Interface mutations in a nanobody designed against 4a-hydroxytetrahydrobiopterin dehydratase

The target was a Bacteroidota 4a-hydroxytetrahydrobiopterin dehydratase, represented by this sequence: MTNWKTTNQSLEKTFEFHTFEEAMQFMQDATPFITQTDHHPTWSNTYNRVHVIITTHDAGNQVTEKDHTLANFLDELFNR

The starting binder was a nanobody of 120 residues: EVQLVESGGGVVQPGGSLRLSCAASGFAISAGINYWYRQAAGIERELIAAIVSERNTVYVDSVKGRFTISRDNSENTMYLQMNSLRAEDTGLYYCATLYRPPGQPRRKYWGQGTLVTVSS

In silico complex, binder last:
Amino acid sequence: MTNWKTTNQSLEKTFEFHTFEEAMQFMQDATPFITQTDHHPTWSNTYNRVHVIITTHDAGNQVTEKDHTLANFLDELFNR
Amino acid sequence: EVQLVESGGGVVQPGGSLRLSCAASGFAISAGINYWYRQAAGIERELIAAIVSERNTVYVDSVKGRFTISRDNSENTMYLQMNSLRAEDTGLYYCATLYRPPGQPRRKYWGQGTLVTVSS
Repeated sequence: MTNWKTTNQSLEKTFEFHTFEEAMQFMQDATPFITQTDHHPTWSNTYNRVHVIITTHDAGNQVTEKDHTLANFLDELFNR
Repeated sequence: EVQLVESGGGVVQPGGSLRLSCAASGFAISAGINYWYRQAAGIERELIAAIVSERNTVYVDSVKGRFTISRDNSENTMYLQMNSLRAEDTGLYYCATLYRPPGQPRRKYWGQGTLVTVSS
């Protein structure tokens, strides 16, 4: 887990791709993992960027193990 | 060509154990994000475990503590150790990998599945 901005309340990172299509594919490829683990980020896409914020709402919007798990998954997906 | 082949399914009593194997060919299994899914009758195929990286494994709550996903890169094979099996674990078990072949888009590749039946 590198290049995440970490606070007591969230993990935050922007991923940058070569094209819009790659940014969209990243979000699509992440969807089954997110759905099946039931831990959703707050994220947005602007052209070739995906901005991601991860927190655990059930824990009072604090960083938990689930947040780190999702962040590690997104890093691995991006690098593969 | 990318191929995944599951083995190790069978019939087992509740409380028993099984070890599933997923042999990869045509790519190094460590180059993908590797998954185990299962499909019970009348239900959509669901993710149960993943190897995200060498030191990062993930489990859904229903199998956490009972199932262990692992990978042997020298054998090019992924495993699922299933302990304390329950009737609701019955289903077809699939391995999958999210992998980008050289010069091609990333896509998910699937095995054909191996049947696990947990019955008394």

The site was largely helical. On the target, Phe33, Phe73 and Leu77 offered hydrophobic surface among acidic Asp29 and Glu76 and polar Gln36, Thr69 and Asn72, with Arg80 in a terminal loop. The binder met it with all three complementarity-determining regions (CDRs) and framework residue Leu47. Numbering is sequential along each chain and follows no antibody scheme. All structures and binding effects described here were computed, and none was measured.

The first design changed alanine 31 to proline in CDR1, and the model expected diminished binding. The backbone of Ala31 had hydrogen-bonded to target Arg80. Proline restricts the backbone and may have disturbed that arrangement, although the variant could not be placed reliably.

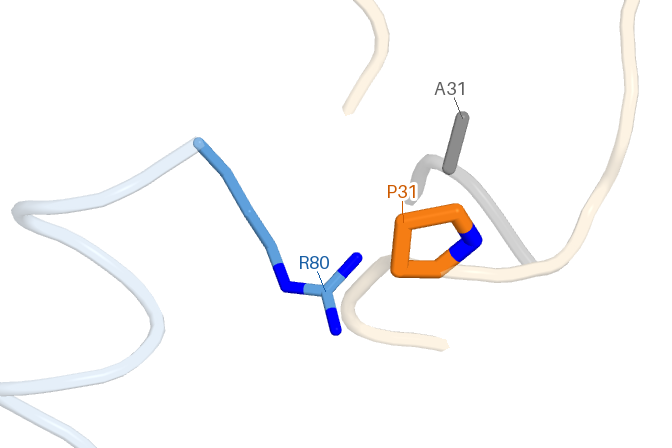
Alanine 31 to proline near target Arg80, overlaid on the parent pose, with the old side chain gray, the new one orange and the target blue. Dashes in these pictures mark polar contacts in a single prediction; the text follows the consensus of the predictions, so the two can differ.

Bearing valine 52 to isoleucine, serine 53 to histidine and valine 58 to serine in CDR2, the binder was predicted to bind less strongly. Val52 had rested against target Phe73 and Glu76, Ser53 against Glu76, and Val58 against Phe33 and Thr69. No dependable pose emerged, and the individual effects could not be separated.

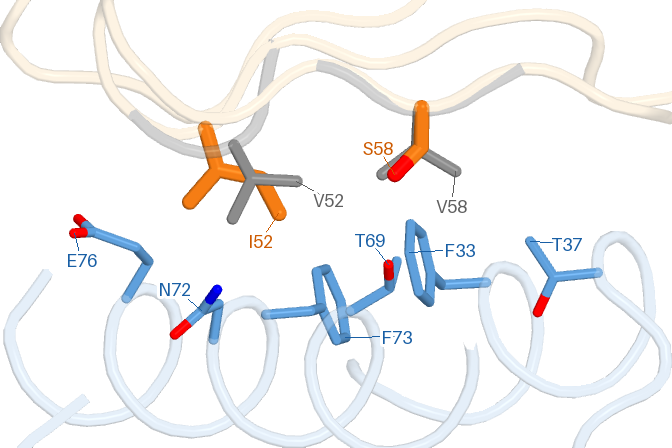
Valine 52 to isoleucine and valine 58 to serine, overlaid on the parent pose near target Phe33, Thr69, Phe73 and Glu76.

According to the model, valine 58 to asparagine probably enhanced recognition of the target. Asn58 kept the contact with target Phe33 but gave up Thr69, while binder Leu47 exchanged target Phe33 for Pro32. These small rearrangements did not clearly explain the gain. This design became the parent sequence.

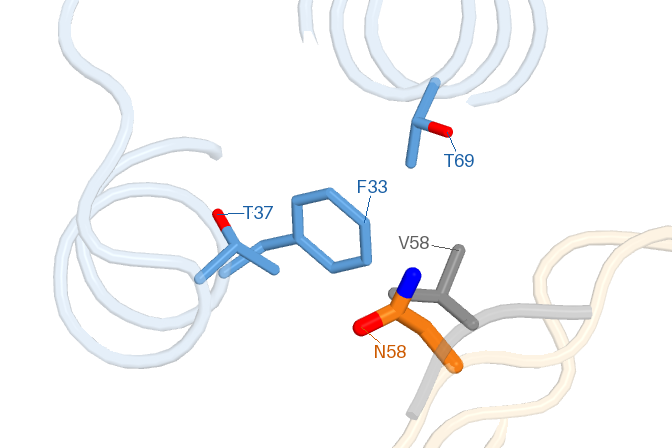
Valine 58 to asparagine beside target Phe33, Thr37 and Thr69.

The binder was next changed by valine 52 to glutamate, serine 53 to glutamine and, in CDR3, leucine 98 to arginine. A large predicted impairment followed. Val52 had lain against target Phe33, Phe73 and Glu76, Ser53 against Glu76, and Leu98 against Asp29. The variant had no trustworthy placement, but a carboxylate near aromatic rings and another acid was one plausible liability.

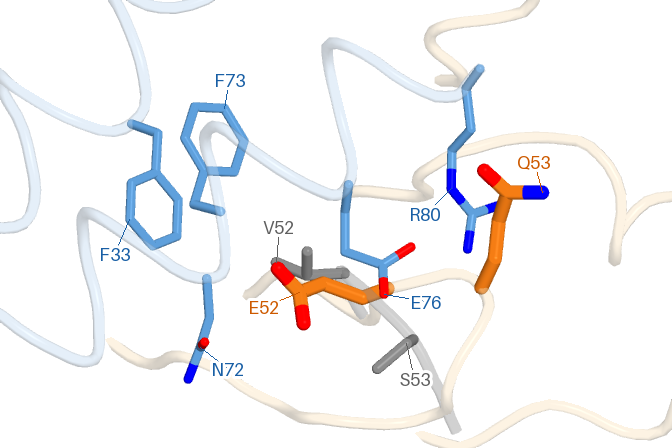
Valine 52 to glutamate and serine 53 to glutamine, overlaid on the parent pose near target Phe33, Phe73 and Glu76.

Isoleucine 33 to phenylalanine, in CDR1, was classed by the model as strongly affinity-reducing. Ile33 had fitted against target Leu77 and Arg80, whereas the variant found no convincing fit. Hydrophobicity alone was apparently insufficient, and the rigid ring may have been too large.

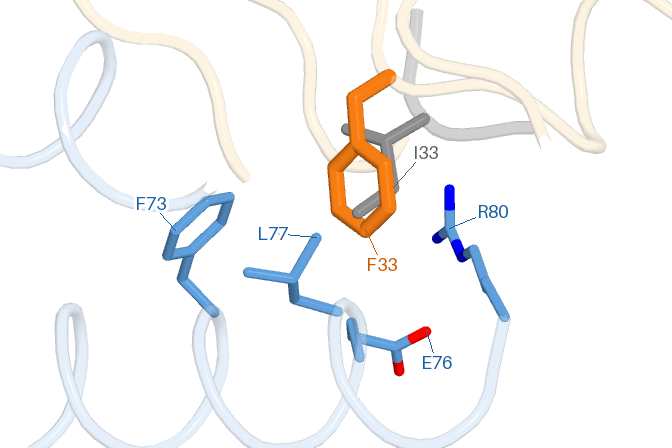
Isoleucine 33 to phenylalanine among target Phe73, Glu76, Leu77 and Arg80.

Taken on its own, asparagine 56 to phenylalanine in CDR2 appeared to disfavor predicted binding greatly. Asn56 had only grazed target Asn72 and Phe73. With the ring introduced into this parent sequence, the pose became uncertain, and those faint contacts did not explain why.

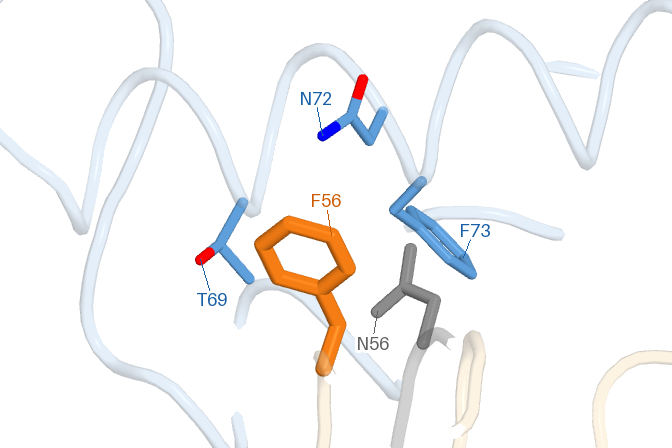
Asparagine 56 to phenylalanine beside target Thr69, Asn72 and Phe73.

Given isoleucine 33 to aspartate, asparagine 56 to threonine and leucine 98 to lysine, the model expected greatly diminished binding. Charged groups replaced the hydrocarbon that Ile33 had presented to target Leu77 and that Leu98 had presented to Asp29, while Asn56 had made little contact. Lost packing was a plausible cause, although there was no reliable complex to inspect.

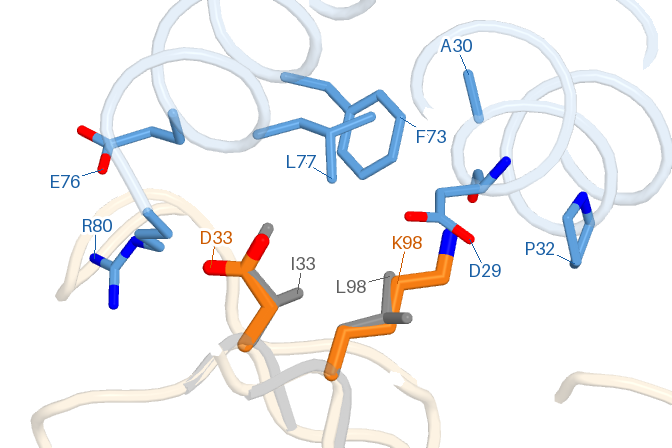
Isoleucine 33 to aspartate and leucine 98 to lysine, overlaid on the parent pose near target Asp29, Glu76 and Leu77.

Carrying valine 52 to alanine and asparagine 56 to phenylalanine, the binder was predicted to bind far less strongly. Alanine shortened a side chain that had reached target Phe33, Phe73 and Glu76, and no credible pose resulted. In this parent sequence, reducing the bulk at position 52 did not rescue Phe56.

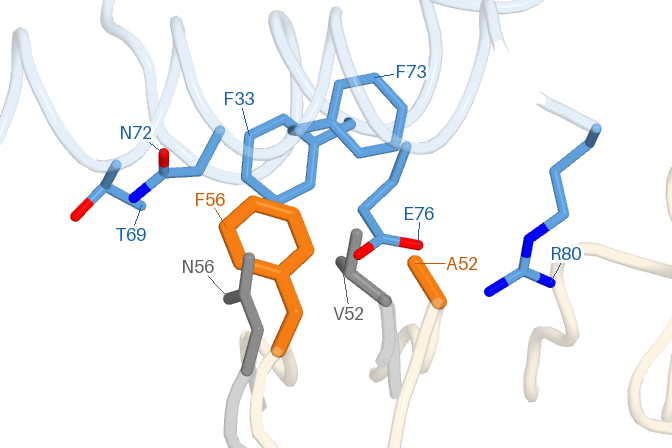
Valine 52 to alanine and asparagine 56 to phenylalanine near target Phe33, Asn72, Phe73 and Glu76.

In the model, alanine 31 to arginine, threonine 57 to isoleucine and lysine 108 to threonine together probably enhanced recognition. Arg31 made a backbone hydrogen bond to target Arg80, which Ala31 had only brushed in the parent. Position 57 in CDR2 had no persistent contact before or after, and position 108 in CDR3 lost a marginal one with target Pro32. Elsewhere, binder Ile33 gained packing against target Phe73 and binder Asn56 bonded to the backbone of target Thr69, while binder Ser53 left Glu76. The benefit may therefore have been partly indirect. All three mutations were carried forward.

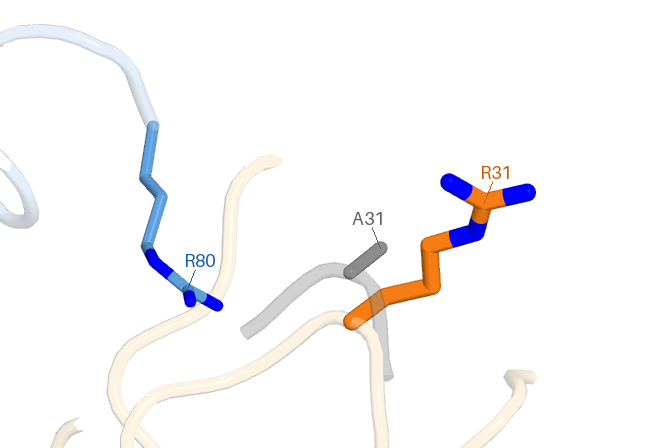
Alanine 31 to arginine beside target Arg80.

The binder was then changed by alanine 50 to leucine in CDR2 and leucine 98 to arginine. The computed result was a severe impairment. The pose shifted: Leu50 met target Asp29 and Pro32, whereas Ala50 had skimmed Phe33 and Gln36, and Arg98 lay against target Gln25 instead of Asp29. Binder Tyr35 and Val52 gained contacts with target Asp29 and Leu77, respectively, but binder Ile33 lost Phe73 and Glu76, and Arg31 lost its bond to Arg80. The added bulk may have displaced CDR1.

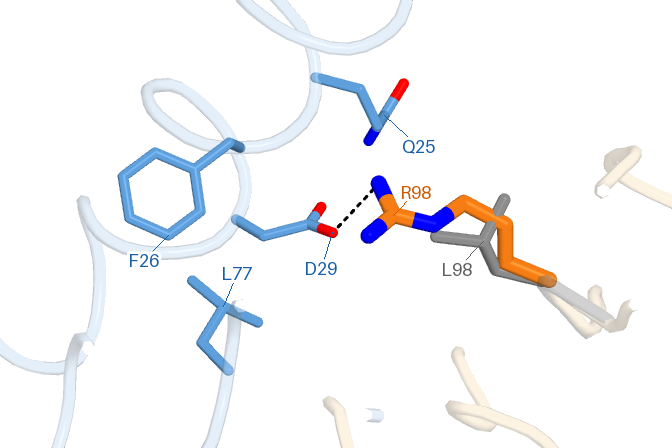
Leucine 98 to arginine near target Gln25, Phe26, Asp29 and Leu77, with the parent overlaid on the new pose.

The combination of isoleucine 33 to glutamate, tyrosine 35 to asparagine and arginine 106 to threonine was predicted to be strongly affinity-reducing. Arg106 in CDR3 had formed a salt bridge with target Asp29 and hydrogen bonds to the backbone of Leu77 and Arg80. Ile33 had nestled among target Phe73, Glu76, Leu77 and Arg80, while Tyr35 had scarcely reached Phe73. The pose was unresolved, but losing either the salt bridge or the hydrophobic packing could have been costly.

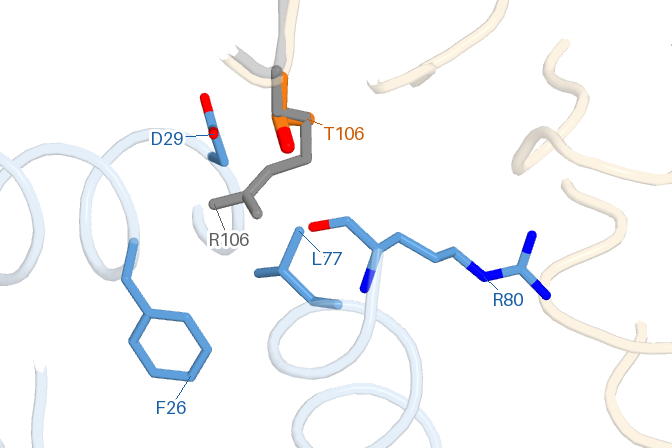
Arginine 106 to threonine, overlaid on the parent pose near target Asp29, Leu77 and Arg80.

With arginine 31 to tyrosine and leucine 98 to arginine, the binder was expected to bind much less strongly. Neither the backbone bond from position 31 to target Arg80 nor the contact of position 98 with target Asp29 could be assessed in the uncertain complex. Every design with a positive charge at 98 had fared poorly despite the nearby acid, though always alongside other mutations.

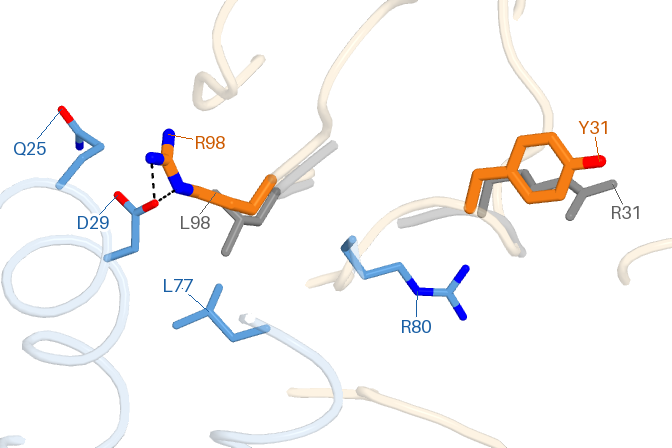
Leucine 98 to arginine and arginine 31 to tyrosine with target Gln25, Asp29, Leu77 and Arg80.

By the model's account, valine 52 to alanine and asparagine 56 to phenylalanine, applied to the current parent sequence, probably enhanced recognition. Asn56 had hydrogen-bonded to target Asn72 and the backbone of Thr69, whereas Phe56 spread across Phe33, Thr69, Asn72, Phe73 and Glu76. Ala52 relinquished the target's aromatic rings but retained Glu76 and a backbone bond to Arg80. Binder Val60 gained contact with target Gln36, while binder Arg31, Gly32 and Ile48 lost backbone hydrogen bonds.

The new ring seemed to take over surface vacated by valine, and both mutations were kept. The same pair had fared badly before the mutations at 31, 57 and 108, which may have positioned CDR2 to accept it.

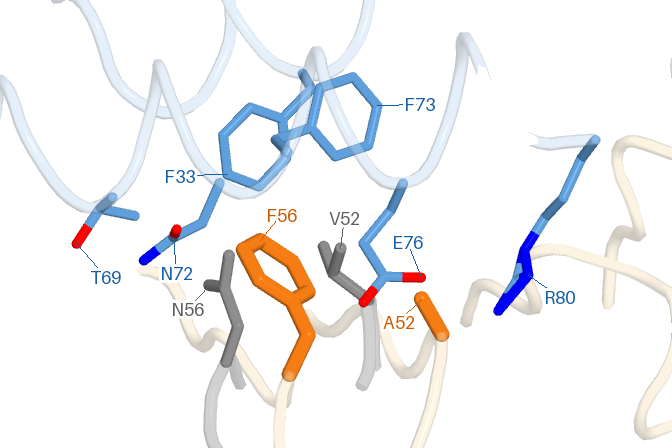
Asparagine 56 to phenylalanine and valine 52 to alanine among target Phe33, Thr69, Asn72, Phe73 and Glu76.

By itself, isoleucine 33 to aspartate appeared to disfavor modelled binding heavily. The packing of Ile33 against target Phe73, Glu76, Leu77 and Arg80 gave way to an ill-defined complex. Burying a carboxylate on hydrophobic surface beside target Glu76 was probably unfavorable.

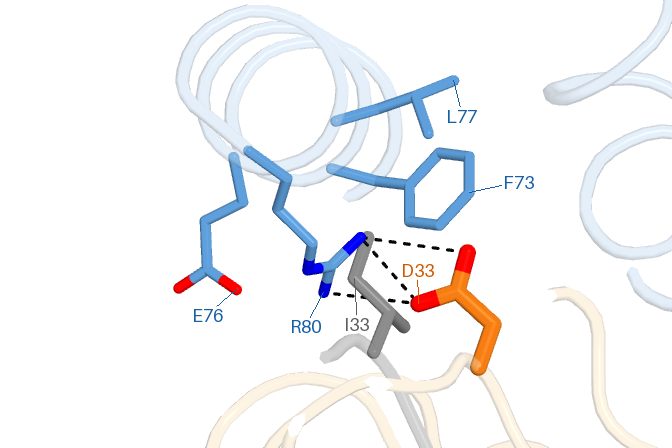
Isoleucine 33 to aspartate among target Phe73, Glu76, Leu77 and Arg80.

Given arginine 106 to serine, the model expected weaker binding. Serine still hydrogen-bonded to target Asp29, but the salt bridge, the packing against Leu77 and the bond to the Arg80 backbone disappeared. Binder Arg100 also lost its bond to that backbone, and Ile33 lost target Glu76. A short polar group apparently could not replace the charge and reach of arginine.

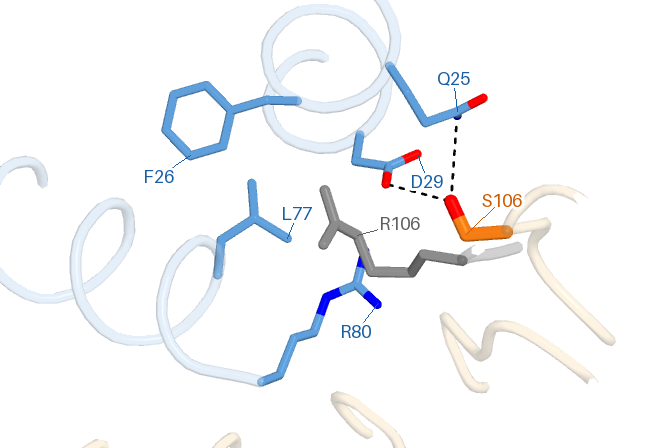
Arginine 106 to serine beside target Asp29, Leu77 and Arg80.

Bearing arginine 31 to serine, phenylalanine 56 to asparagine and glutamine 104 to glycine, the binder was predicted to bind less strongly. Asn56 only skirted the target surface that Phe56 had covered, position 104 in CDR3 remained without stable contact, and binder Ile33 lost target Glu76. Binder Ser30 and Ser31 gained backbone bonds to target Arg80, Ile48 gained one to Gln36, and Ala52 reached Phe73. These gains seemingly did not repay the lost aromatic packing.

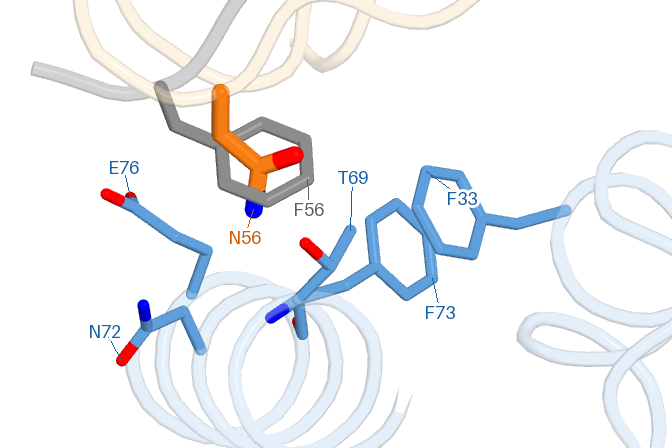
Phenylalanine 56 to asparagine beside target Phe33, Thr69, Asn72, Phe73 and Glu76.

Glycine 32 to asparagine, alanine 52 to tryptophan and arginine 106 to histidine were together classed by the model as strongly affinity-reducing. Gly32 in CDR1 had lightly touched target Arg80, Ala52 had adjoined Glu76, and Arg106 had paired with Asp29. The variant could not be positioned with confidence, but tryptophan may have crowded binder Phe56, and histidine, being shorter and mostly neutral, was unlikely to sustain the salt bridge.

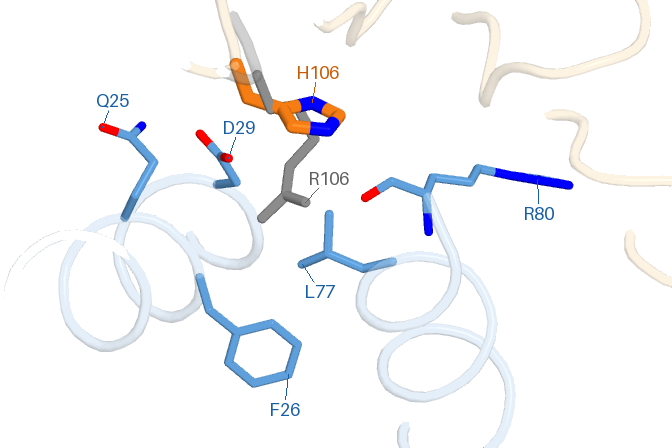
Arginine 106 to histidine, overlaid on the parent pose near target Asp29, Leu77 and Arg80.

The best design overall carried Arg31, Ala52, Phe56, Ile57, Asn58 and Thr108. Its predicted binding was far better than that of the starting nanobody, and its interface was modelled with moderate confidence. Its sequence was: EVQLVESGGGVVQPGGSLRLSCAASGFAISRGINYWYRQAAGIERELIAAIASERFINYVDSVKGRFTISRDNSENTMYLQMNSLRAEDTGLYYCATLYRPPGQPRRTYWGQGTLVTVSS

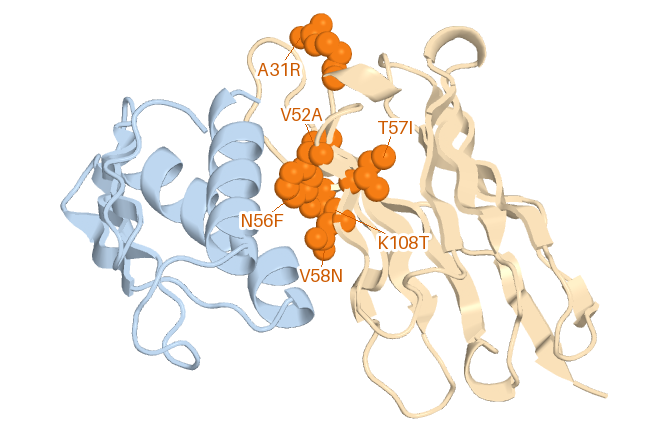
The final complex, with the target pale blue, the binder pale orange and the side chains that differ from the start as orange spheres.

Overall, the predictions favored covering the target's Phe33, Phe73 and Leu77 with a branched aliphatic residue at binder position 33 and an aromatic ring at 56, paired with a small residue at 52. That pairing was favored only once Arg31, Ile57 and Thr108 were present. They also favored a long, positive side chain at 106, spanning target Asp29 and the Arg80 backbone, and asparagine over valine at 58. Binder Leu47 and Val60 against target Gln36, Leu98 against Asp29 and Leu77, and Arg100 against Arg80 completed the interface. The predictions disfavored acidic residues or phenylalanine at binder position 33, proline at 31 and shorter side chains at 106, as well as combinations placing positive charge at 98 or glutamate or tryptophan at 52.